Q: What is the target?

A: It is a bacterial protein containing a subtilisin inhibitor domain, and the sequence here may be just one domain of it. The binder is a nanobody.

Q: Here are the sequences, each numbered sequentially rather than by an antibody scheme.

Target: MASLFASGLLAAPLIATGTASAAPPETDLVLAVYQEETGIESSRLTCDPAAGDHRAAQAACGEIEAAAGDFTQLAGTEPQVCTFDYRPVTVVAFGSWRGTPVQYVEEFPNRCVMEQETGTVFSF

Starting nanobody: QLQLVESGGGLVQAGGSMRLSCAASGSIDGARMGWHRQAPGKQRELVAAIFTRALLYDDSVKGRFTISRDNTKNTVYLQMNSLKVEDTAVYYCARLIGGPPDLAYWGQGTQVTVSS

The two are predicted to dock like this:
């Protein structure tokens, strides 16, 4: 709470010299998925609040938070057995998560594996 | 240099079961691990893989084989049930290191022979 007030409380709505509540450090991510069959697909994701053109922005932000911003620790909600089709998918994330730089590149053998390993973050 | 040592192979009758083990010389936590096999005169093929969460199986073994891992023992397992003569091969434990599943560090292999 900004508990610092100007030395007097006045009747008009408040001019307070209290500490402004700092917004969380910025989360602004560019996410990309490449697969030969579909080409490059990309999305912008912001968090706190969740926004951008990601169709599941709130879920994706929650998944990144559950991984403490470490994209190598992303996980989906339910494990599934994937087929052994080799149709490689490359995923890229760069930007910042809560002020910390993100540089993440990973290749998966197919989309099923990518979704199991990264949840909804790269499903847009 | 992660060393991988397979064990548990041998001779088994068709319809039988066998469990292969792969002991790693170091931590496999977070590693992508797999089992490949190579039948005589054929190329090595991925049979099963385990990522952090995802499990992969070749169609020819799905429902019969189960890959698993115990990170506290740095060990990967392959439980093989309902074995068929065409499962006869040298089985290799692998640490998968690239996008294609055939980019891997390998063990020396263990022979599995399924007799009819």
């Amino acid at each position: 709470m900004a508990s610092l007030f100007a030395s007097g409380l006045l009747a008009a709505p408040l001019i307070a010299t209290g500490t402004a509540s700092a917004a969380p450090p910025e989360t602004d991510l560019v996410l990309a998925v490449y697969q030969e069959e579909t080409g490059i697909e990309s999305s912008r994701l912001t968090c706190d609040p969740a926004a951008g053109d990601h169709r599941a922005a709130q879920a994706a932000c929650g998944e990144i938070e559950a991984a403490a911003g470490d994209f190598t620790q992303l996980a989906g909600t339910e494990p599934q057995v994937c087929t052994f089709d080799y149709r490689p998918v490359t995923v890229v994330a760069f930007g910042s998560w809560r002020g910390t730089p993100v540089q993440y590149v990973e290749e998966f053998p197919n989309r099923c594996v990518m979704e199991q390993e990264t949840g909804t973050v790269f499903s847009f | 240099q992660l060393q991988l040592v397979e064990s548990g192979g041998g001779l088994v009758q068709a319809g039988g079961s066998m469990r292969l083990s792969c002991a790693a010389s170091g931590s496999i936590d977070g590693a992508r691990m797999g089992w490949h096999r190579q039948a005589p005169g054929k190329q090595r093929e991925l049979v099963a893989a385990i990522f952090t969460r995802a499990l992969l199986y070749d169609d020819s073994v799905k429902g019969r084989f189960t890959i698993s891992r115990d990170n506290t023992k740095n060990t990967v397992y392959l439980q093989m049930n309902s074995l068929k003569v065409e499962d006869t091969a040298v089985y290799y434990c692998a640490r998968l290191i690239g996008g294609p599943p055939d980019l891997a560090y390998w063990g020396q292999g263990t022979q599995v022979t399924v007799s009819s």

Where do they meet?

A: The target site spans a helix carrying V113, Q116 and E117, a strand from E106 to F108, and loops including V81 to F84, Y86 and P109. The nanobody starts out contacting it mostly through CDR2. All structures and outcomes here are computed predictions about the interface, not measurements. Each trial is compared with the baseline, the best design so far.

Q: What does the first change, A54H, do?

A: In CDR2, A54 rests against target V113, Q116 and E117, with its backbone hydrogen-bonded to E117. Predicted affinity decreases sharply. The variant cannot be placed reliably, but histidine may be too bulky so close to the helix.

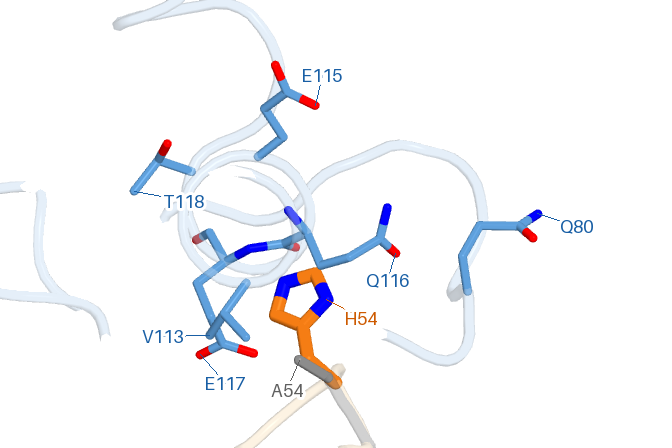
A54H is laid onto the earlier pose near target V113, Q116 and E117, with the old side chain gray, the new one orange and target residues blue. The close-ups each come from a single predicted structure, whose polar contacts are dashed; some don't hold up in repeat predictions, and the text doesn't count them.

Q: And F51L?

A: This CDR2 ring lies against target P109, V113 and E117. With leucine, the nanobody is predicted to bind much more weakly. No dependable pose emerges; perhaps the shorter, branched side chain fits that surface poorly.

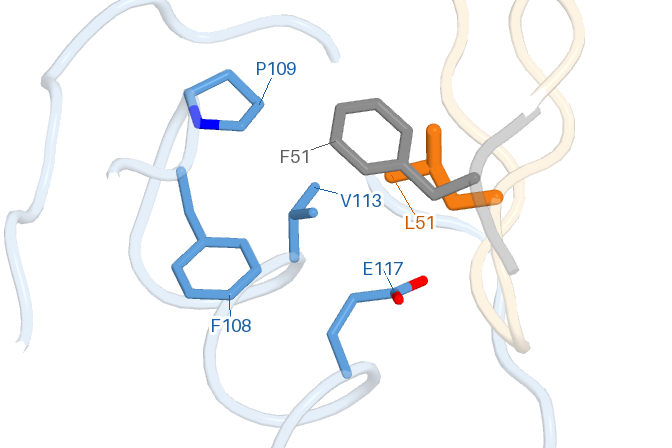
F51L is shown beside target F108, P109, V113 and E117.

Q: What if R32S accompanies F51L?

A: R32, in CDR1, forms a salt bridge with target E106 and a hydrogen bond to the E107 backbone, while binder F51 meets the helix. Predicted binding is greatly reduced, and the pose is uncertain. Serine cannot make that salt bridge, but F51L already causes a large loss alone.

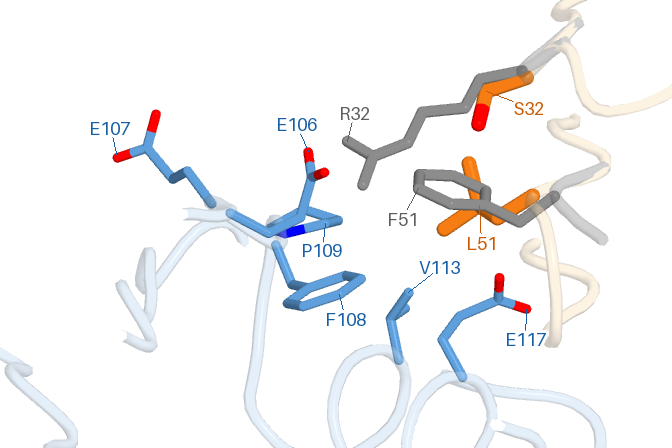
R32S and F51L are laid onto the earlier pose near target E106, E107, P109 and V113.

Q: How about R32H with L56M?

A: R32 pairs with target E106, and L56 in CDR2 nestles against target F84 and V113. There is a large decrease in predicted affinity, with no trustworthy pose. Short, mostly neutral histidine probably loses the charge pairing, though either change could be responsible.

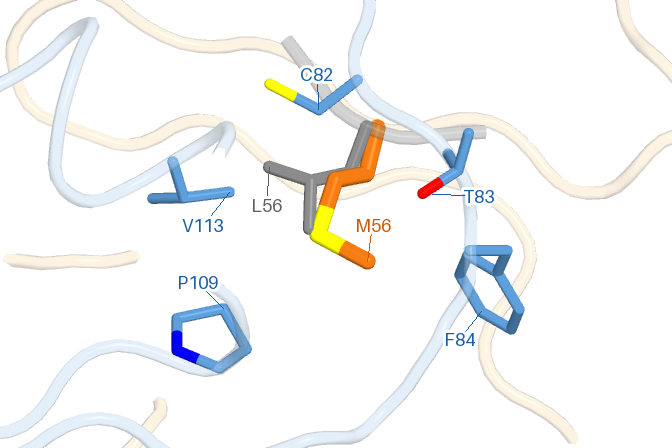
L56M is shown with target C82, F84, P109 and V113.

Q: What happens with A54I and L55M?

A: A54 faces the target helix, while its neighbor L55 hydrogen-bonds backbone to backbone with target C82. This variant is predicted to bind far more weakly, and its placement is unclear. Crowding at position 54 would fit the histidine result too, but the changes are not separated.

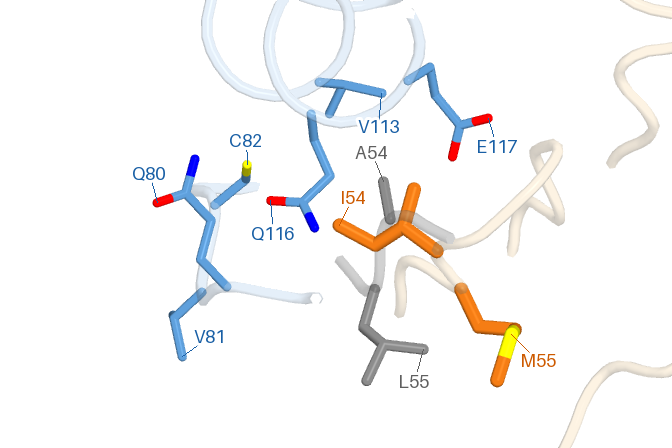
A54I and L55M appear with target V81, C82, V113 and E117.

Q: And L56Y by itself?

A: L56 touches the hydrophobic target residues F84 and V113. Tyrosine greatly reduces predicted binding, so the starting design remains the baseline. Without a reliable pose, one can only suggest that a large ring with a polar tip fits badly here.

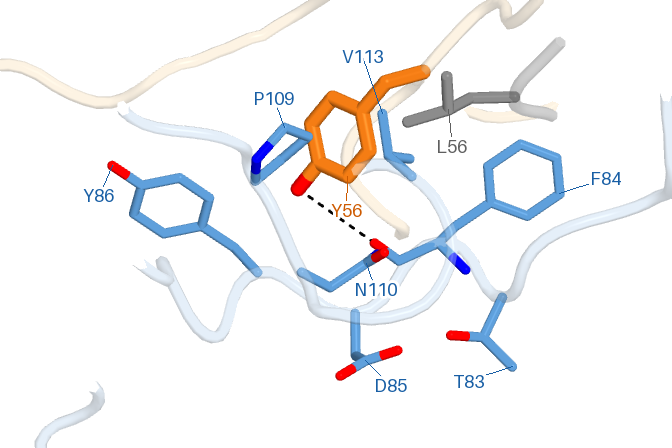
L56Y is shown among target F84, Y86, P109 and V113.

Q: What about L55I with P100A?

A: L55 makes the backbone bond to target C82, and P100 in CDR3 leans on target Y86. Predicted affinity increases greatly, and both changes enter the baseline.

The new residues keep those contacts. Binder Y57 gains backbone hydrogen bonds with target C82 and F84, and binder K62 bonds to target T83, while binder D58 eases away from target F84. Isoleucine favors an extended backbone, which may help pairing with this loop, and removing proline may relax CDR3. Neither can be credited alone.

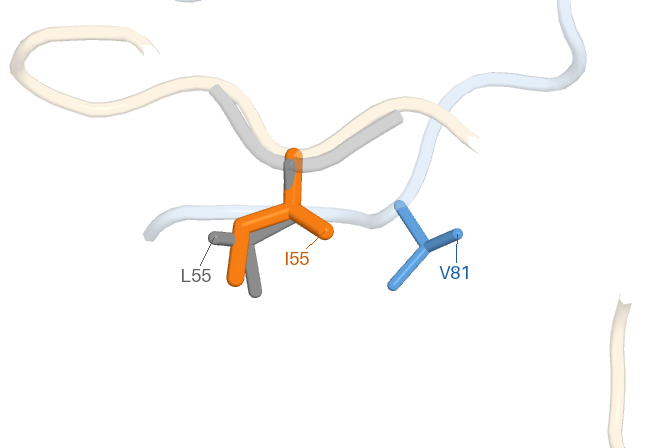
L55I is shown next to target V81.

Q: From there, what do F51V and G99L do?

A: F51 covers target P109, V113 and E117, and the backbone of G99 in CDR3 hydrogen-bonds to target E107. Predicted binding is much reduced, with no convincing pose. Valine may fit poorly at 51, as suspected for leucine, and added bulk at 99 may also interfere.

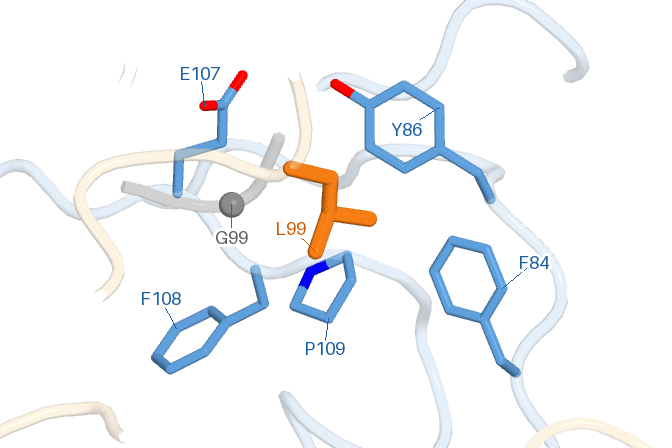
G99L is laid onto the earlier pose near target Y86, E107, F108 and P109.

Q: And A54R with I55F?

A: A54 sits against the target helix and I55 pairs with the backbone of target C82. Predicted affinity decreases steeply, and the complex cannot be modelled with confidence. Once again a larger residue at 54 accompanies a loss, suggesting limited room, although phenylalanine may contribute.

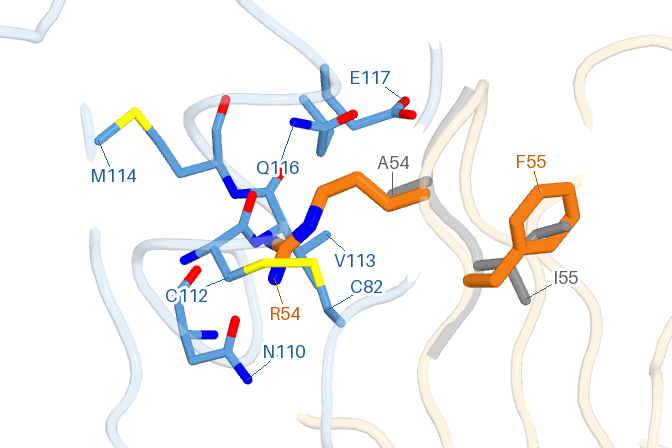
A54R and I55F are laid onto the earlier pose near target C82, V113, Q116 and E117.

Q: How does the trial of R32K and P101L go?

A: In this baseline, R32 touches target E106 and F108, forms its salt bridge and bonds to the E107 backbone. P101, in CDR3, contacts target F84 and Y86. The variant is predicted to bind much more weakly.

Lysine keeps only the E106 salt bridge, and leucine meets target P109 instead. The hydrogen bonds gained by binder Y57 and K62 disappear. Arginine's reach or proline's rigidity may help hold the nanobody in register.

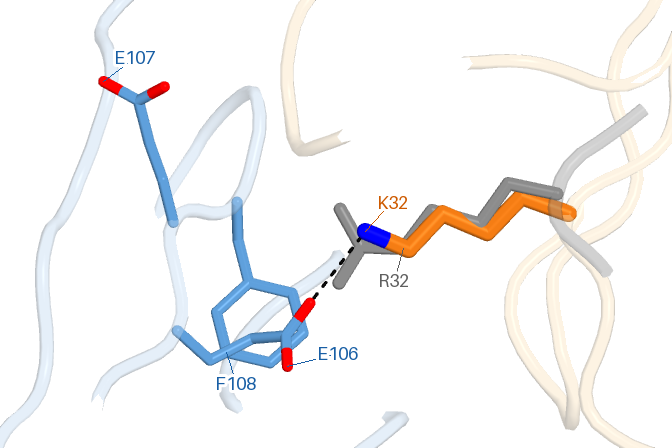
R32K is shown with target E106, E107 and F108.

Q: What about T52K with G99E?

A: Both old residues hydrogen-bond through their backbones, T52 in CDR2 to target E117 and G99 to target E107. Predicted binding is reduced.

Lysine bonds to the backbone of target T72 instead. Glutamate lies against target Y86 and E107 to P109, while binder R32 and L56 lose some packing. Repulsion between the new glutamate and nearby target E107 is a plausible contributor.

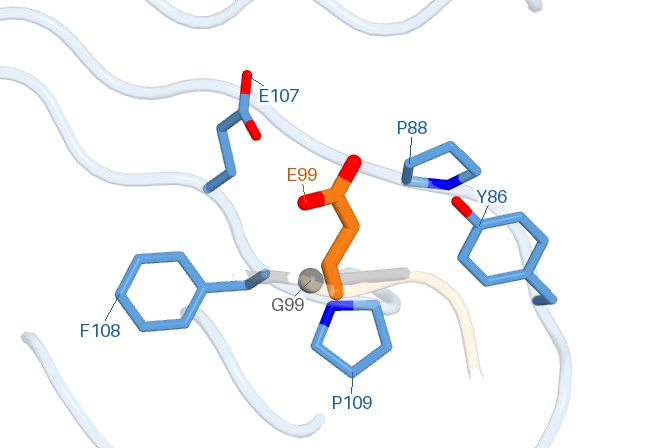
G99E is shown beside target Y86, E107, F108 and P109.

Q: And R53G alone?

A: R53, in CDR2, touches target A75, and its backbone bonds to target E117. Predicted affinity decreases by a wide margin. Glycine retains the bond but loses the A75 contact, which may leave the loop poorly supported in this baseline.

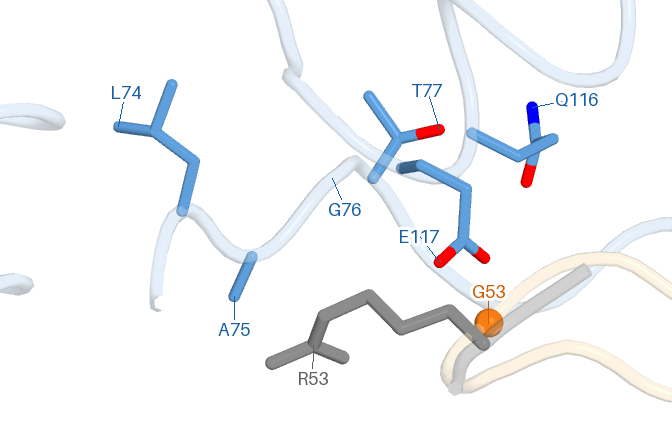
R53G appears with target L74, A75, Q116 and E117.

Q: What comes of L56F with D58L?

A: L56 now contacts target F84, P109 and V113, while D58, also in CDR2, only grazes F84. The pair is predicted to bind far more weakly, with no reliable placement. As with tyrosine, a ring may be too large at 56, though D58L clouds that reading.

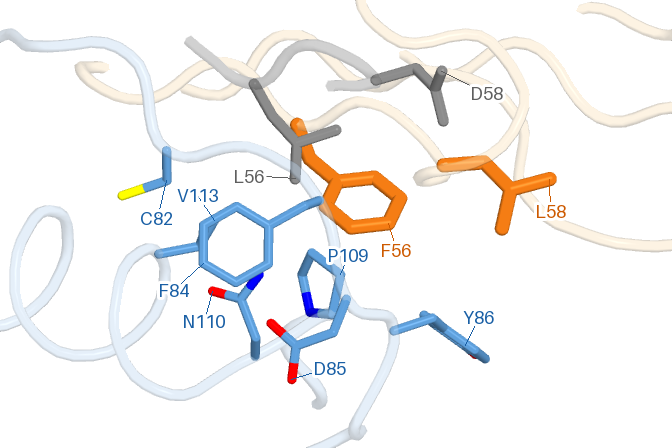
L56F and D58L are shown near target F84, Y86, P109 and V113.

Q: What if F51M and R53G come together?

A: F51 lies on target P109, V113 and E117, and R53 on target A75. Predicted binding is improved, and this becomes the baseline.

Methionine keeps the V113 and E117 contacts, and G53 adds a backbone bond with target Q80. Binder G30 bonds to target Q73, and binder I55 reaches target P79. Binder R32 gains a salt bridge to target E117 while giving up its E107 bond and its packing along the strand. Since R53G alone is harmful, the changes seem to depend on context: flexible methionine may let the glycine-bearing loop settle differently. F51M is not tried alone.

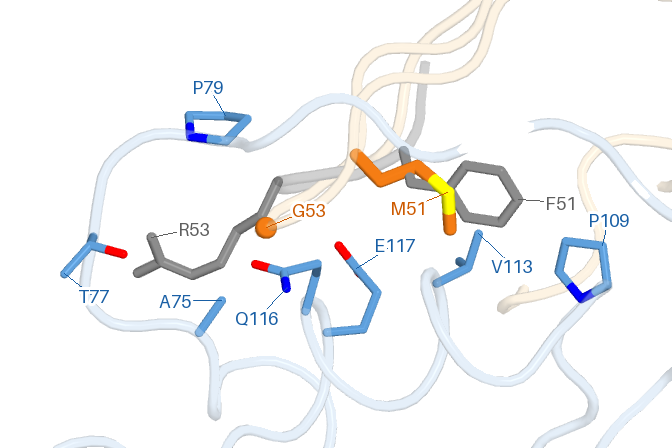
F51M and R53G are shown with target A75, P79, V113 and E117.

Q: And G53R with G99A?

A: G53 makes backbone bonds to target Q80 and E117, and G99 now makes one to target E106. A large decrease in predicted affinity follows.

Arginine forms a salt bridge with target E117, but the Q80 bond is lost, as are the E117 contacts of binder R32 and M51. Alanine touches target E107 to P109 without the E106 bond. The arginines may compete for E117, though either change could explain the loss.

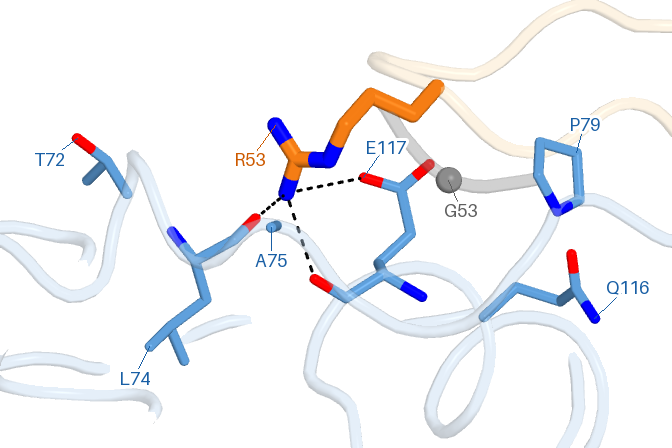
G53R is shown near target L74, A75, P79 and E117.

Q: What does A100M do?

A: A100 pairs backbone to backbone with target E107. With methionine, the nanobody is predicted to bind more tightly, and the change joins the baseline. The bond stays, and the side chain spreads across target Y86, E107, F108 and P109. Covering this largely hydrophobic patch probably explains the gain.

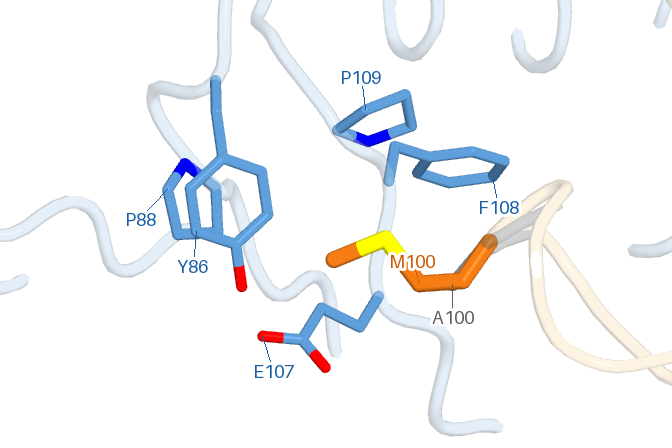
A100M is shown among target Y86, E107, F108 and P109.

Q: And T52S with G99V?

A: T52 now bonds to target E117 through both backbone and side chain, and the G99 backbone bonds to target E106. Predicted binding is greatly reduced.

Serine keeps only the backbone bond. Valine loses the E106 bond and presses onto the patch used by binder M100, which loses its packing against target E107. Binder R32 also loses its E117 salt bridge. Crowding in CDR3, a looser hold on E117, or both may be responsible.

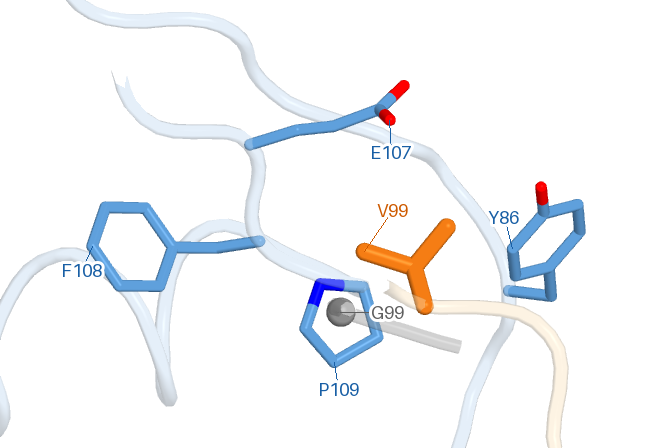
G99V is shown near target Y86, E107, F108 and P109, with the old binder laid onto the new pose.

Q: Which design is best overall?

A: The one carrying F51M, R53G, L55I and P100M. It is predicted to bind far more tightly than the start, with a confidently modelled interface.

Final nanobody: QLQLVESGGGLVQAGGSMRLSCAASGSIDGARMGWHRQAPGKQRELVAAIMTGAILYDDSVKGRFTISRDNTKNTVYLQMNSLKVEDTAVYYCARLIGGMPDLAYWGQGTQVTVSS

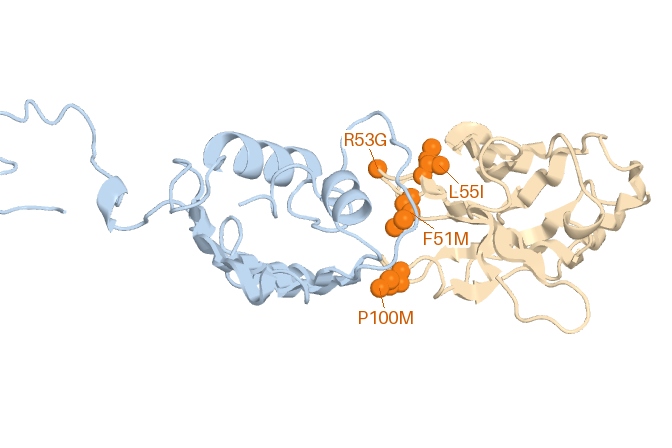
The whole final complex shows the target in pale blue and the binder in pale orange, with side chains that differ from the start as orange spheres.

Q: So what does this target want from a binder?

A: The predictions favor a CDR2 that pairs its backbone with target Q80 and C82, using G53 and I55, while M51, a small A54 and an aliphatic L56 cover target V113. Glycine at 53 is favored only alongside M51. Binder R32 supplies positive charge between target E106 and E117, and binder T52 hydrogen-bonds to E117. In CDR3, they favor G99, a long hydrophobic M100 over target Y86 and F108, and P101 against target F84.

They disfavor bulk at 54, aromatic rings at 56, and leucine or valine at 51. Replacing R32, T52, G99 or P101 also looks unfavorable, although that evidence comes only from paired changes.